User: The target is guanylate cyclase from Araneus ventricosus, possibly just one domain of it. How does the starting minibinder sit on it?

Target: MKIVFKGSLLWTAPEHLRRREPYLHGSKKGDIYSFAIILQEVVTRSLPFEPKERCGRSVRFLSTEDIIDRIRMGTTPPYRPEIAHDECPPDMLDLIKKCWEENPEDRPSFPEIKHKLKKITK

Starting design: HYEVRLARSEVDAMVGDDLYNVKLDITFIRDLDTGERWGIATMNAYRLDPDTGEWIFVERKIVVLKIRPGQSEAKIKHLFERLAIIFVFLLN

Predicted starting complex, target first:
């Protein structure tokens, strides 16, 4: 299964962000990372790392480049979009977190993801 | 009493070697009495037959989203497009 996301670094896996050249074609594990970001968008109804303007507080926003730098650096814990506890069932949250694991080898395969999604969504 | 706005969208997705197209017919509804807003998307998925070049209807799905205060129709349309990708993924 291939999912193509053109020019969108916030959907790009950390290992691809670390390459010298822009990544021109995906990897299966990189696509799984991108799919996790799509799941996050649906669950939270928000773009990845979308500013929280509804608080009425002075919120410091990182630029897109600052966000990408944090993801690229591989901080501990890894820098990822937030998902509120009431936005997501525990099973879906667990799946999303596995799909965007820092180590590509720790991410599940697309068949495993499909199986879990069908089980979660009935 | 309702106010209604119509929109259309379309997404392509590859699942394995199969190319899918999903046509979205979106209805945005505003309840003028309560102010509540809703989006309803009818998603019609087609698979390309590589031998004939024809699009073959596969499945229809209807998705309803309640639009939260402050959310634009453009945001809801984007969410429906993301849901269409997930819909195609689950067709197999």

Reply: Mainly through its helix. Binder Leu83, Ile86, Phe89 and Leu90 lie on a largely hydrophobic face of the target's helices. Binder His78 and Arg82 meet target Glu41, while Lys66, Arg68, Gln71, Lys75 and Leu79 gather around target Arg45. All structures and binding outcomes here are predicted, not measured.

User: Binder Leu83 rests against target Val42. Does p.Leu83Phe improve binding, or is it a liability?

Reply: Neither; it's predicted to be neutral, so the starting design remains our reference, the best so far. Phenylalanine also rests on Val42, suggesting that the site accepts a larger hydrophobic group without rewarding it.

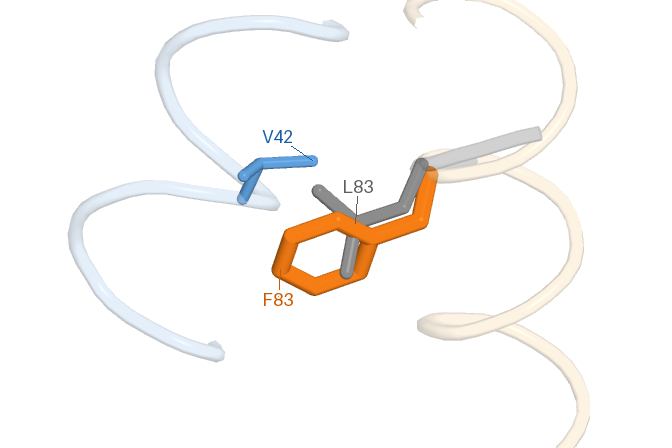
Binder p.Leu83Phe beside target Val42, with the old side chain gray, the new one orange and the target blue. In every panel, a dashed line is a polar contact in that particular model; the text goes by what most predictions agree on, which may be fewer bonds.

User: Binder Leu79 lies against target Arg45. Is binding worse or better with p.Leu79Arg?

Reply: Far worse, in the prediction. The arginine hydrogen-bonds to the backbone of target Val42, but places a positive charge beside Arg45, which loses its hydrogen bonds with binder Gln71 and Lys75. Repulsion is the likely cause.

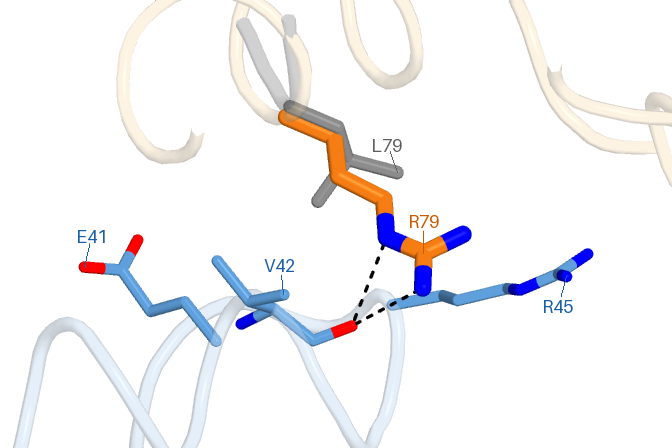
Binder p.Leu79Arg with target Glu41, Val42 and Arg45.

User: Binder Arg82 touches target Ile38 and forms a salt bridge with target Glu41. Would p.Arg82Asn disrupt binding?

Reply: No, predicted binding looks undisturbed, and the reference stays. Asparagine still touches Ile38 and hydrogen-bonds to Glu41, so the positive charge seems dispensable.

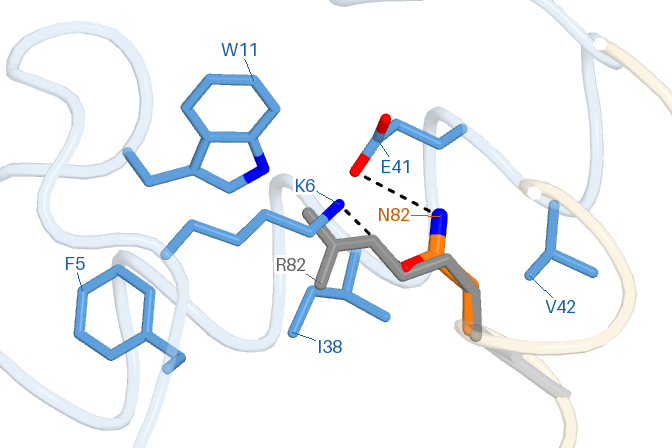
Binder p.Arg82Asn amid target residues including Trp11, Ile38 and Glu41.

User: Binder Leu65, on a strand, only grazes target Arg45. What would you anticipate from p.Leu65Ile?

Reply: Essentially no change in computed binding. Isoleucine makes equally faint contact, so this conservative mutation probably has little to act on.

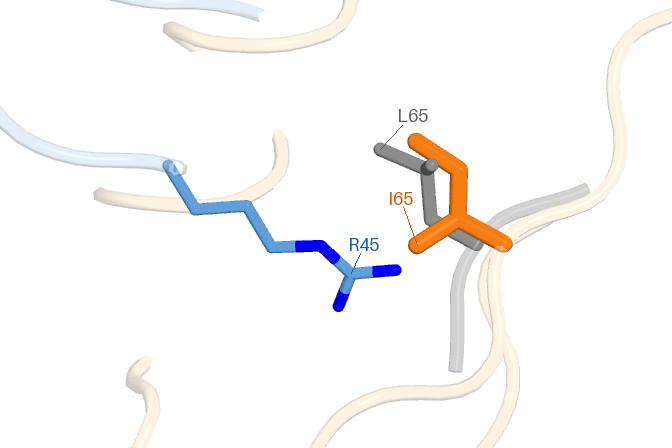
Binder p.Leu65Ile near target Arg45.

User: Binder Phe89 nestles among target Met1, Phe35, Phe110, Ile113, Lys114 and Leu117. Assess whether p.Phe89Ser damages binding.

Reply: It does; predicted binding suffers. Serine merely brushes Met1, Phe35 and Lys114. Small and polar, it presumably leaves bare the hydrophobic pocket that the ring fills.

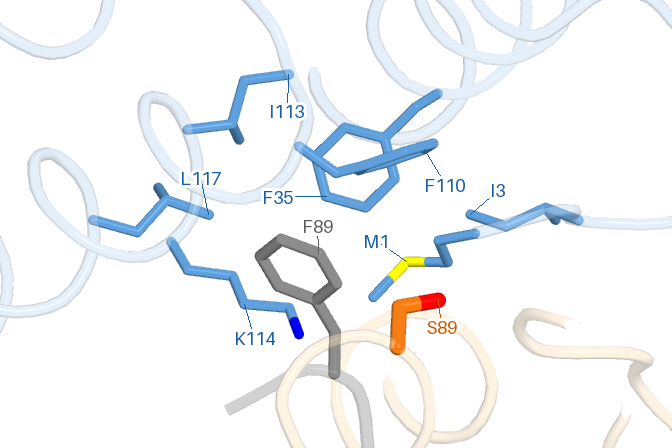
Binder p.Phe89Ser amid target residues including Phe35, Phe110, Ile113 and Leu117.

User: Binder Lys66 hydrogen-bonds through its backbone to target Arg45, Leu79 leans on that arginine, and Arg82 pairs with target Glu41. Does combining p.Lys66Tyr, p.Leu79Glu and p.Arg82Met improve binding, or is it a liability?

Reply: Neither; the step is modelled as neutral and isn't kept. Tyr66 retains the backbone bond, Glu79 forms a salt bridge with Arg45, and Met82 touches target Phe5, Ile38 and Glu41. Tolerance of glutamate fits the idea that arginine at 79 is repelled, though gains and losses could be cancelling here.

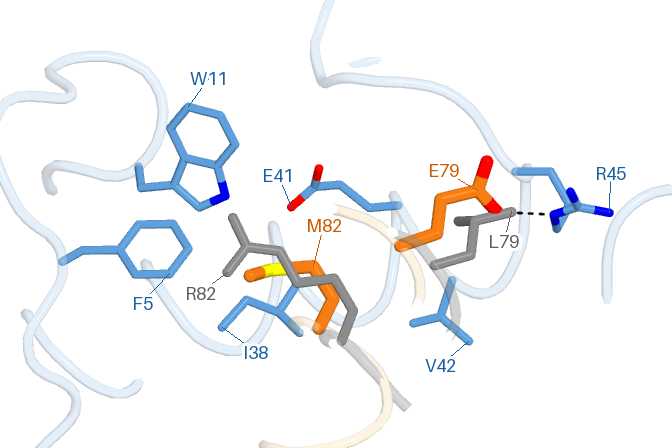
Binder p.Arg82Met and p.Leu79Glu with target residues including Phe5, Ile38, Glu41 and Arg45.

User: The binder's terminal Asn92 skims target Lys114 and Lys118. Is binding worse or better with p.Asn92Tyr?

Reply: Neither; it's predicted to be about unchanged. Tyrosine reaches target Met1, and its backbone hydrogen-bonds to Lys114. Contacts at a chain end may be too mobile to add much.

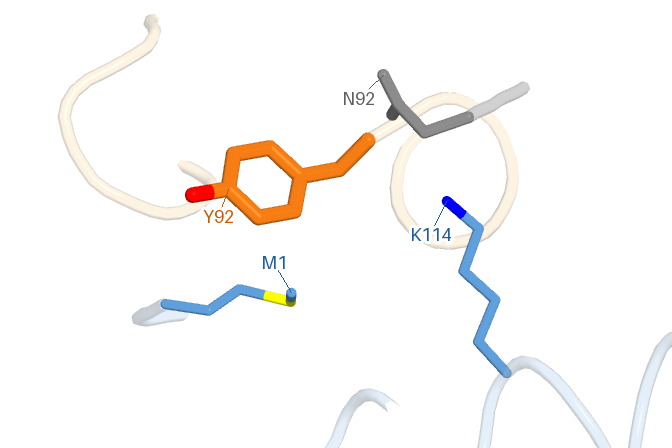
Binder p.Asn92Tyr with target Met1 and Lys114.

User: Binder Leu65 grazes target Arg45, Leu79 lies against it, and Leu90 sits on target Leu117 and Lys118. Would p.Leu65Phe, p.Leu79Gln and p.Leu90Gln together disrupt binding?

Reply: Yes, predicted binding is severely disrupted, and the binder can't be placed reliably. Making two interface leucines polar plausibly costs hydrophobic burial, but no single mutation can be blamed.

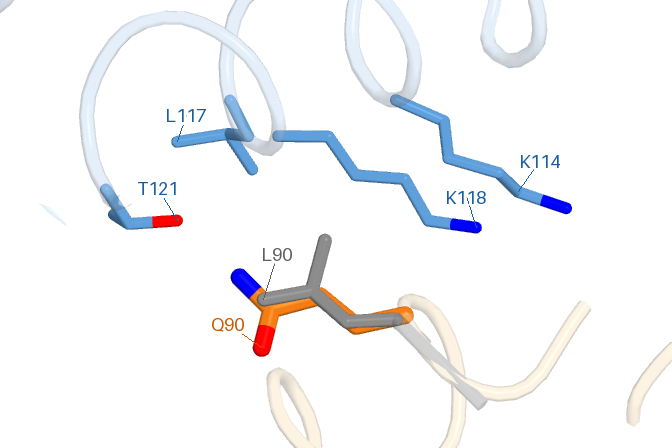
Binder p.Leu90Gln, overlaid on the reference pose, with target Lys114, Leu117, Lys118 and Thr121.

User: In a binder loop, Arg68 presses on the similarly charged target Arg45, and Gln71 hydrogen-bonds to it. Binder Arg82 pairs with target Glu41. What would you anticipate from p.Arg68Gln, p.Gln71Arg and p.Arg82Gln together?

Reply: An improvement in predicted binding, making this the new reference. Gln68 has no lasting target contact. Arg71 hydrogen-bonds to Arg45's backbone and forms a salt bridge with target Glu50, while Gln82 touches target Ile38 and hydrogen-bonds to Glu41. Moving positive charge from beside an arginine to beside a glutamate may explain the gain, although the mutations' shares can't be separated.

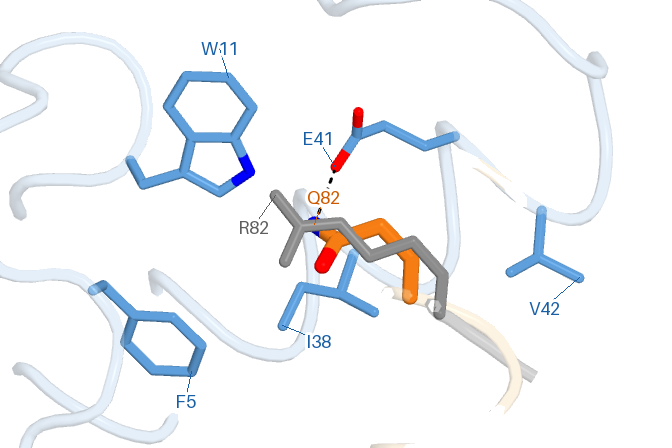
Binder p.Arg82Gln amid target residues including Ile38, Glu41 and Val42.

User: Binder His78 hydrogen-bonds to target Glu41 and fits against both it and target Leu47. Assess whether p.His78Arg damages binding.

Reply: It does; modelled binding suffers badly. Arginine forms a salt bridge with Glu41 and still touches Leu47, so the contacts don't explain the loss. Perhaps the compact ring fits better.

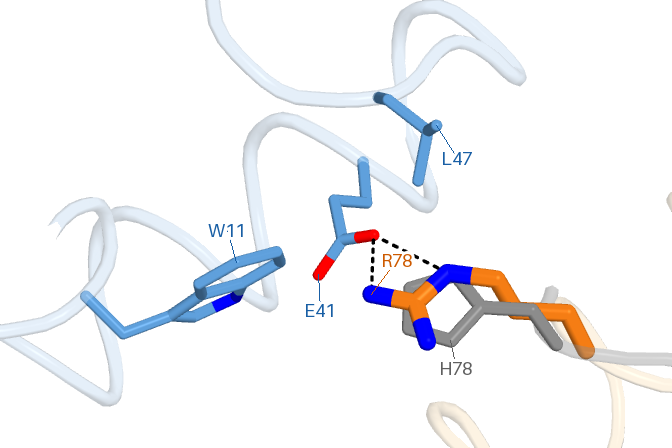
Binder p.His78Arg with target Trp11, Glu41 and Leu47.

User: In this reference, binder Lys66 brushes target Arg45, Arg71 bonds to target Arg45 and Glu50, and Leu90 touches target Leu117. Does combining p.Lys66Phe, p.Arg71Val and p.Leu90Ser improve binding, or is it a liability?

Reply: It's a major predicted liability, with no trustworthy bound arrangement. The step removes both a salt-bridging side chain and a hydrophobic one, and either loss could matter, as could the new phenylalanine.

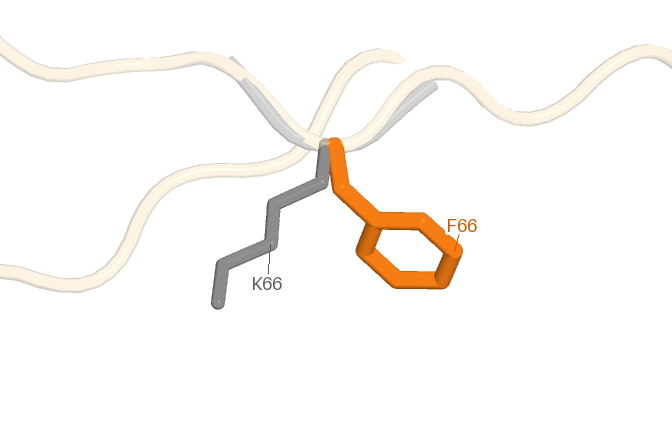
Binder p.Lys66Phe, overlaid on the reference pose, with no target residue near enough to draw.

User: Binder Ala13 and Gly16 lightly touch target Val4 and Met1, respectively, and binder His78 engages target Glu41 and Leu47. Is binding worse or better with p.Ala13Met, p.Gly16Arg and p.His78Phe?

Reply: Much worse, by prediction, and the binder's placement is uncertain. Phenylalanine can't make histidine's hydrogen bond, but added bulk at the two small residues might also be responsible.

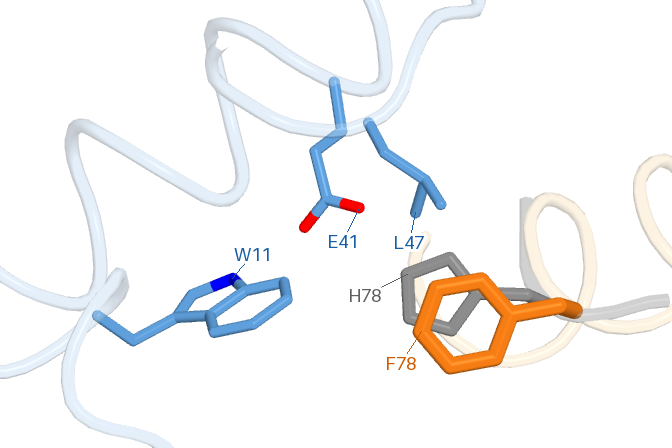
Binder p.His78Phe with target Trp11, Glu41 and Leu47.

User: Binder Tyr2, on the first strand, has no persistent contact with the target. Would p.Tyr2Asn disrupt binding?

Reply: No, it enhances predicted binding and joins the reference. Asparagine doesn't engage the target either. A hydrogen bond appears between binder Phe89's backbone and target Lys114, but any effect seems indirect, and the local contacts offer no explanation.

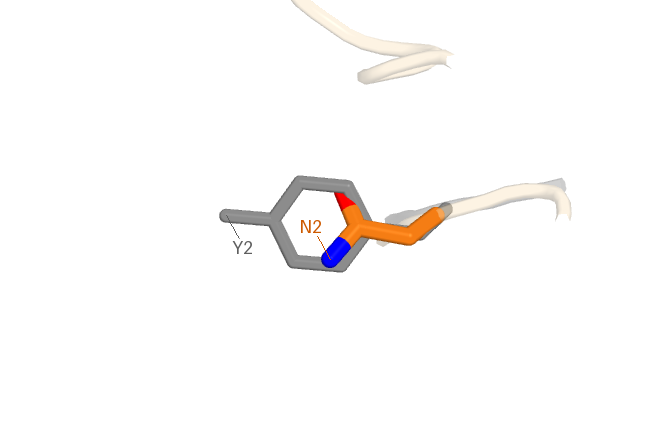
Binder p.Tyr2Asn, with no target residue close enough to show.

User: Binder Val15 grazes target Met1, Leu90 rests on target Leu117 and Lys118, and Leu91 has no stable target partner. What would you anticipate from p.Val15Ile, p.Leu90Val and p.Leu91Ile?

Reply: A decline in computed binding. Ile15 settles against Met1 and Ile91 stays unengaged, but Val90 loses Leu117, and binder Phe89's backbone bond disappears. Valine may be too short, though this step doesn't isolate it.

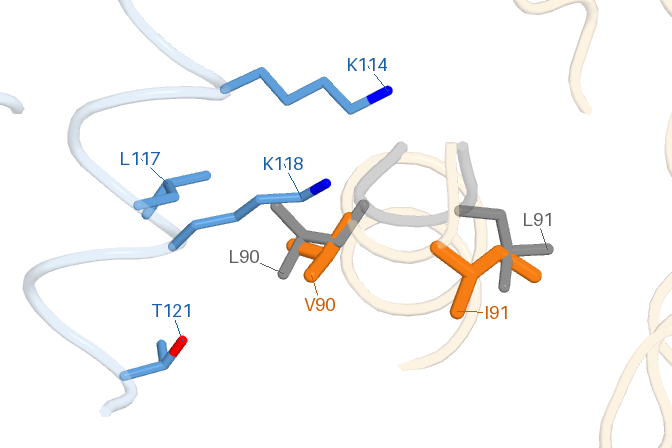
Binder p.Leu90Val and p.Leu91Ile with target Lys114, Leu117, Lys118 and Thr121.

User: Binder Met14 lies against target Lys2, and their backbones are hydrogen-bonded. Assess whether p.Met14Gln damages binding.

Reply: It doesn't; predicted binding is stable, and the reference keeps methionine. Glutamine preserves both interactions, probably because backbone pairing depends little on the side chain.

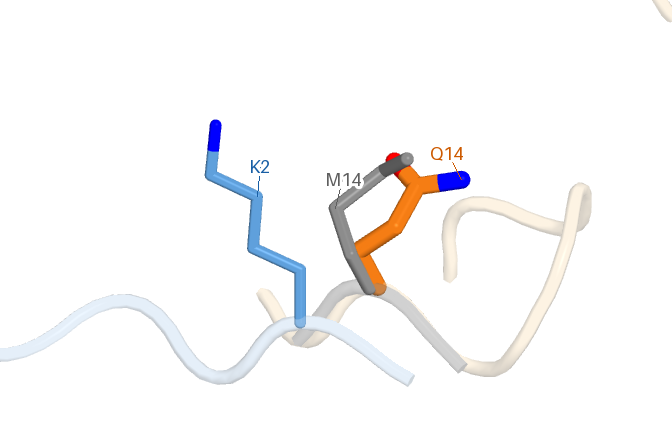
Binder p.Met14Gln beside target Lys2.

User: Binder Ile86 sits among target Phe35, Ile38, Leu39 and Val42. Does p.Ile86Met improve binding, or is it a liability?

Reply: It's a large liability in the prediction. Methionine only skims Leu39 and Val42, and binder Met14 and Phe89 lose their backbone bonds to the target. The site appears to need isoleucine's branched shape as well as its hydrophobicity.

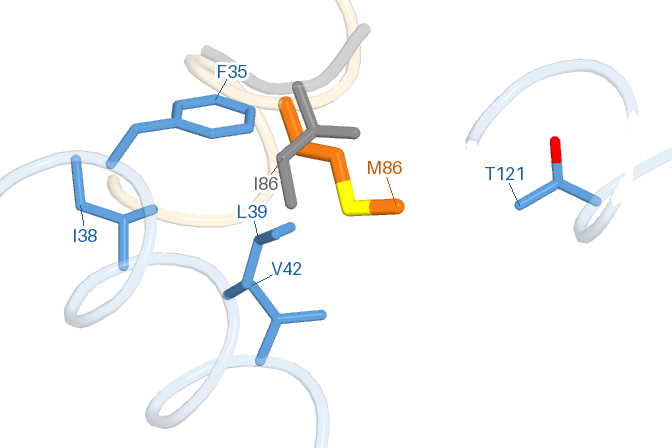
Binder p.Ile86Met with target Phe35, Ile38, Leu39, Val42 and Thr121.

User: Which design is best overall?

Reply: The one carrying p.Tyr2Asn, p.Arg68Gln, p.Gln71Arg and p.Arg82Gln. It is predicted to bind better than the start, with a confidently modelled interface.

Final design: HNEVRLARSEVDAMVGDDLYNVKLDITFIRDLDTGERWGIATMNAYRLDPDTGEWIFVERKIVVLKIQPGRSEAKIKHLFEQLAIIFVFLLN

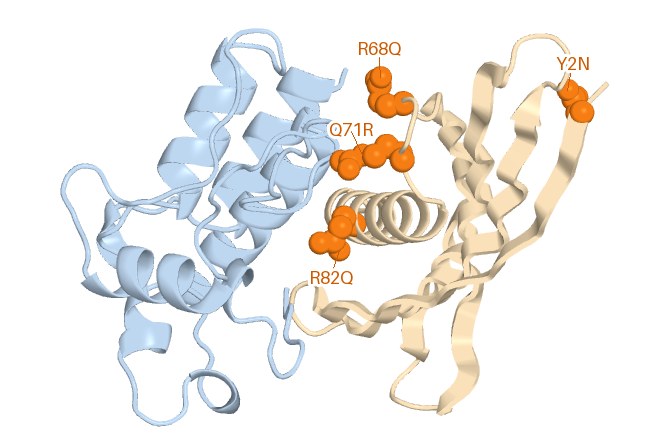
The final complex, with the target pale blue, the binder pale orange and side chains that differ from the start as orange spheres.

User: What does this target want from a binder?

Reply: The predictions favor a closely fitted hydrophobic helix face: branched Ile86 against target Phe35, Ile38, Leu39 and Val42, and aromatic Phe89 in the pocket around target Phe110. Leucine also looks preferable at binder position 90, though that evidence comes only from combined mutations.

At the polar edge, they favor binder His78 beside target Glu41, while position 82 accepts neutral side chains. Binder Arg71, reaching target Glu50, is favored as a set with Gln68 and Gln82. Away from the interface, binder Asn2 helps for unclear reasons.

They argue against arginine at binder position 79, next to target Arg45, and at 78, despite its salt bridge. They also disfavor methionine at 86 and a small polar residue at 89. Extra bulk at 83 or 92 brings no predicted gain.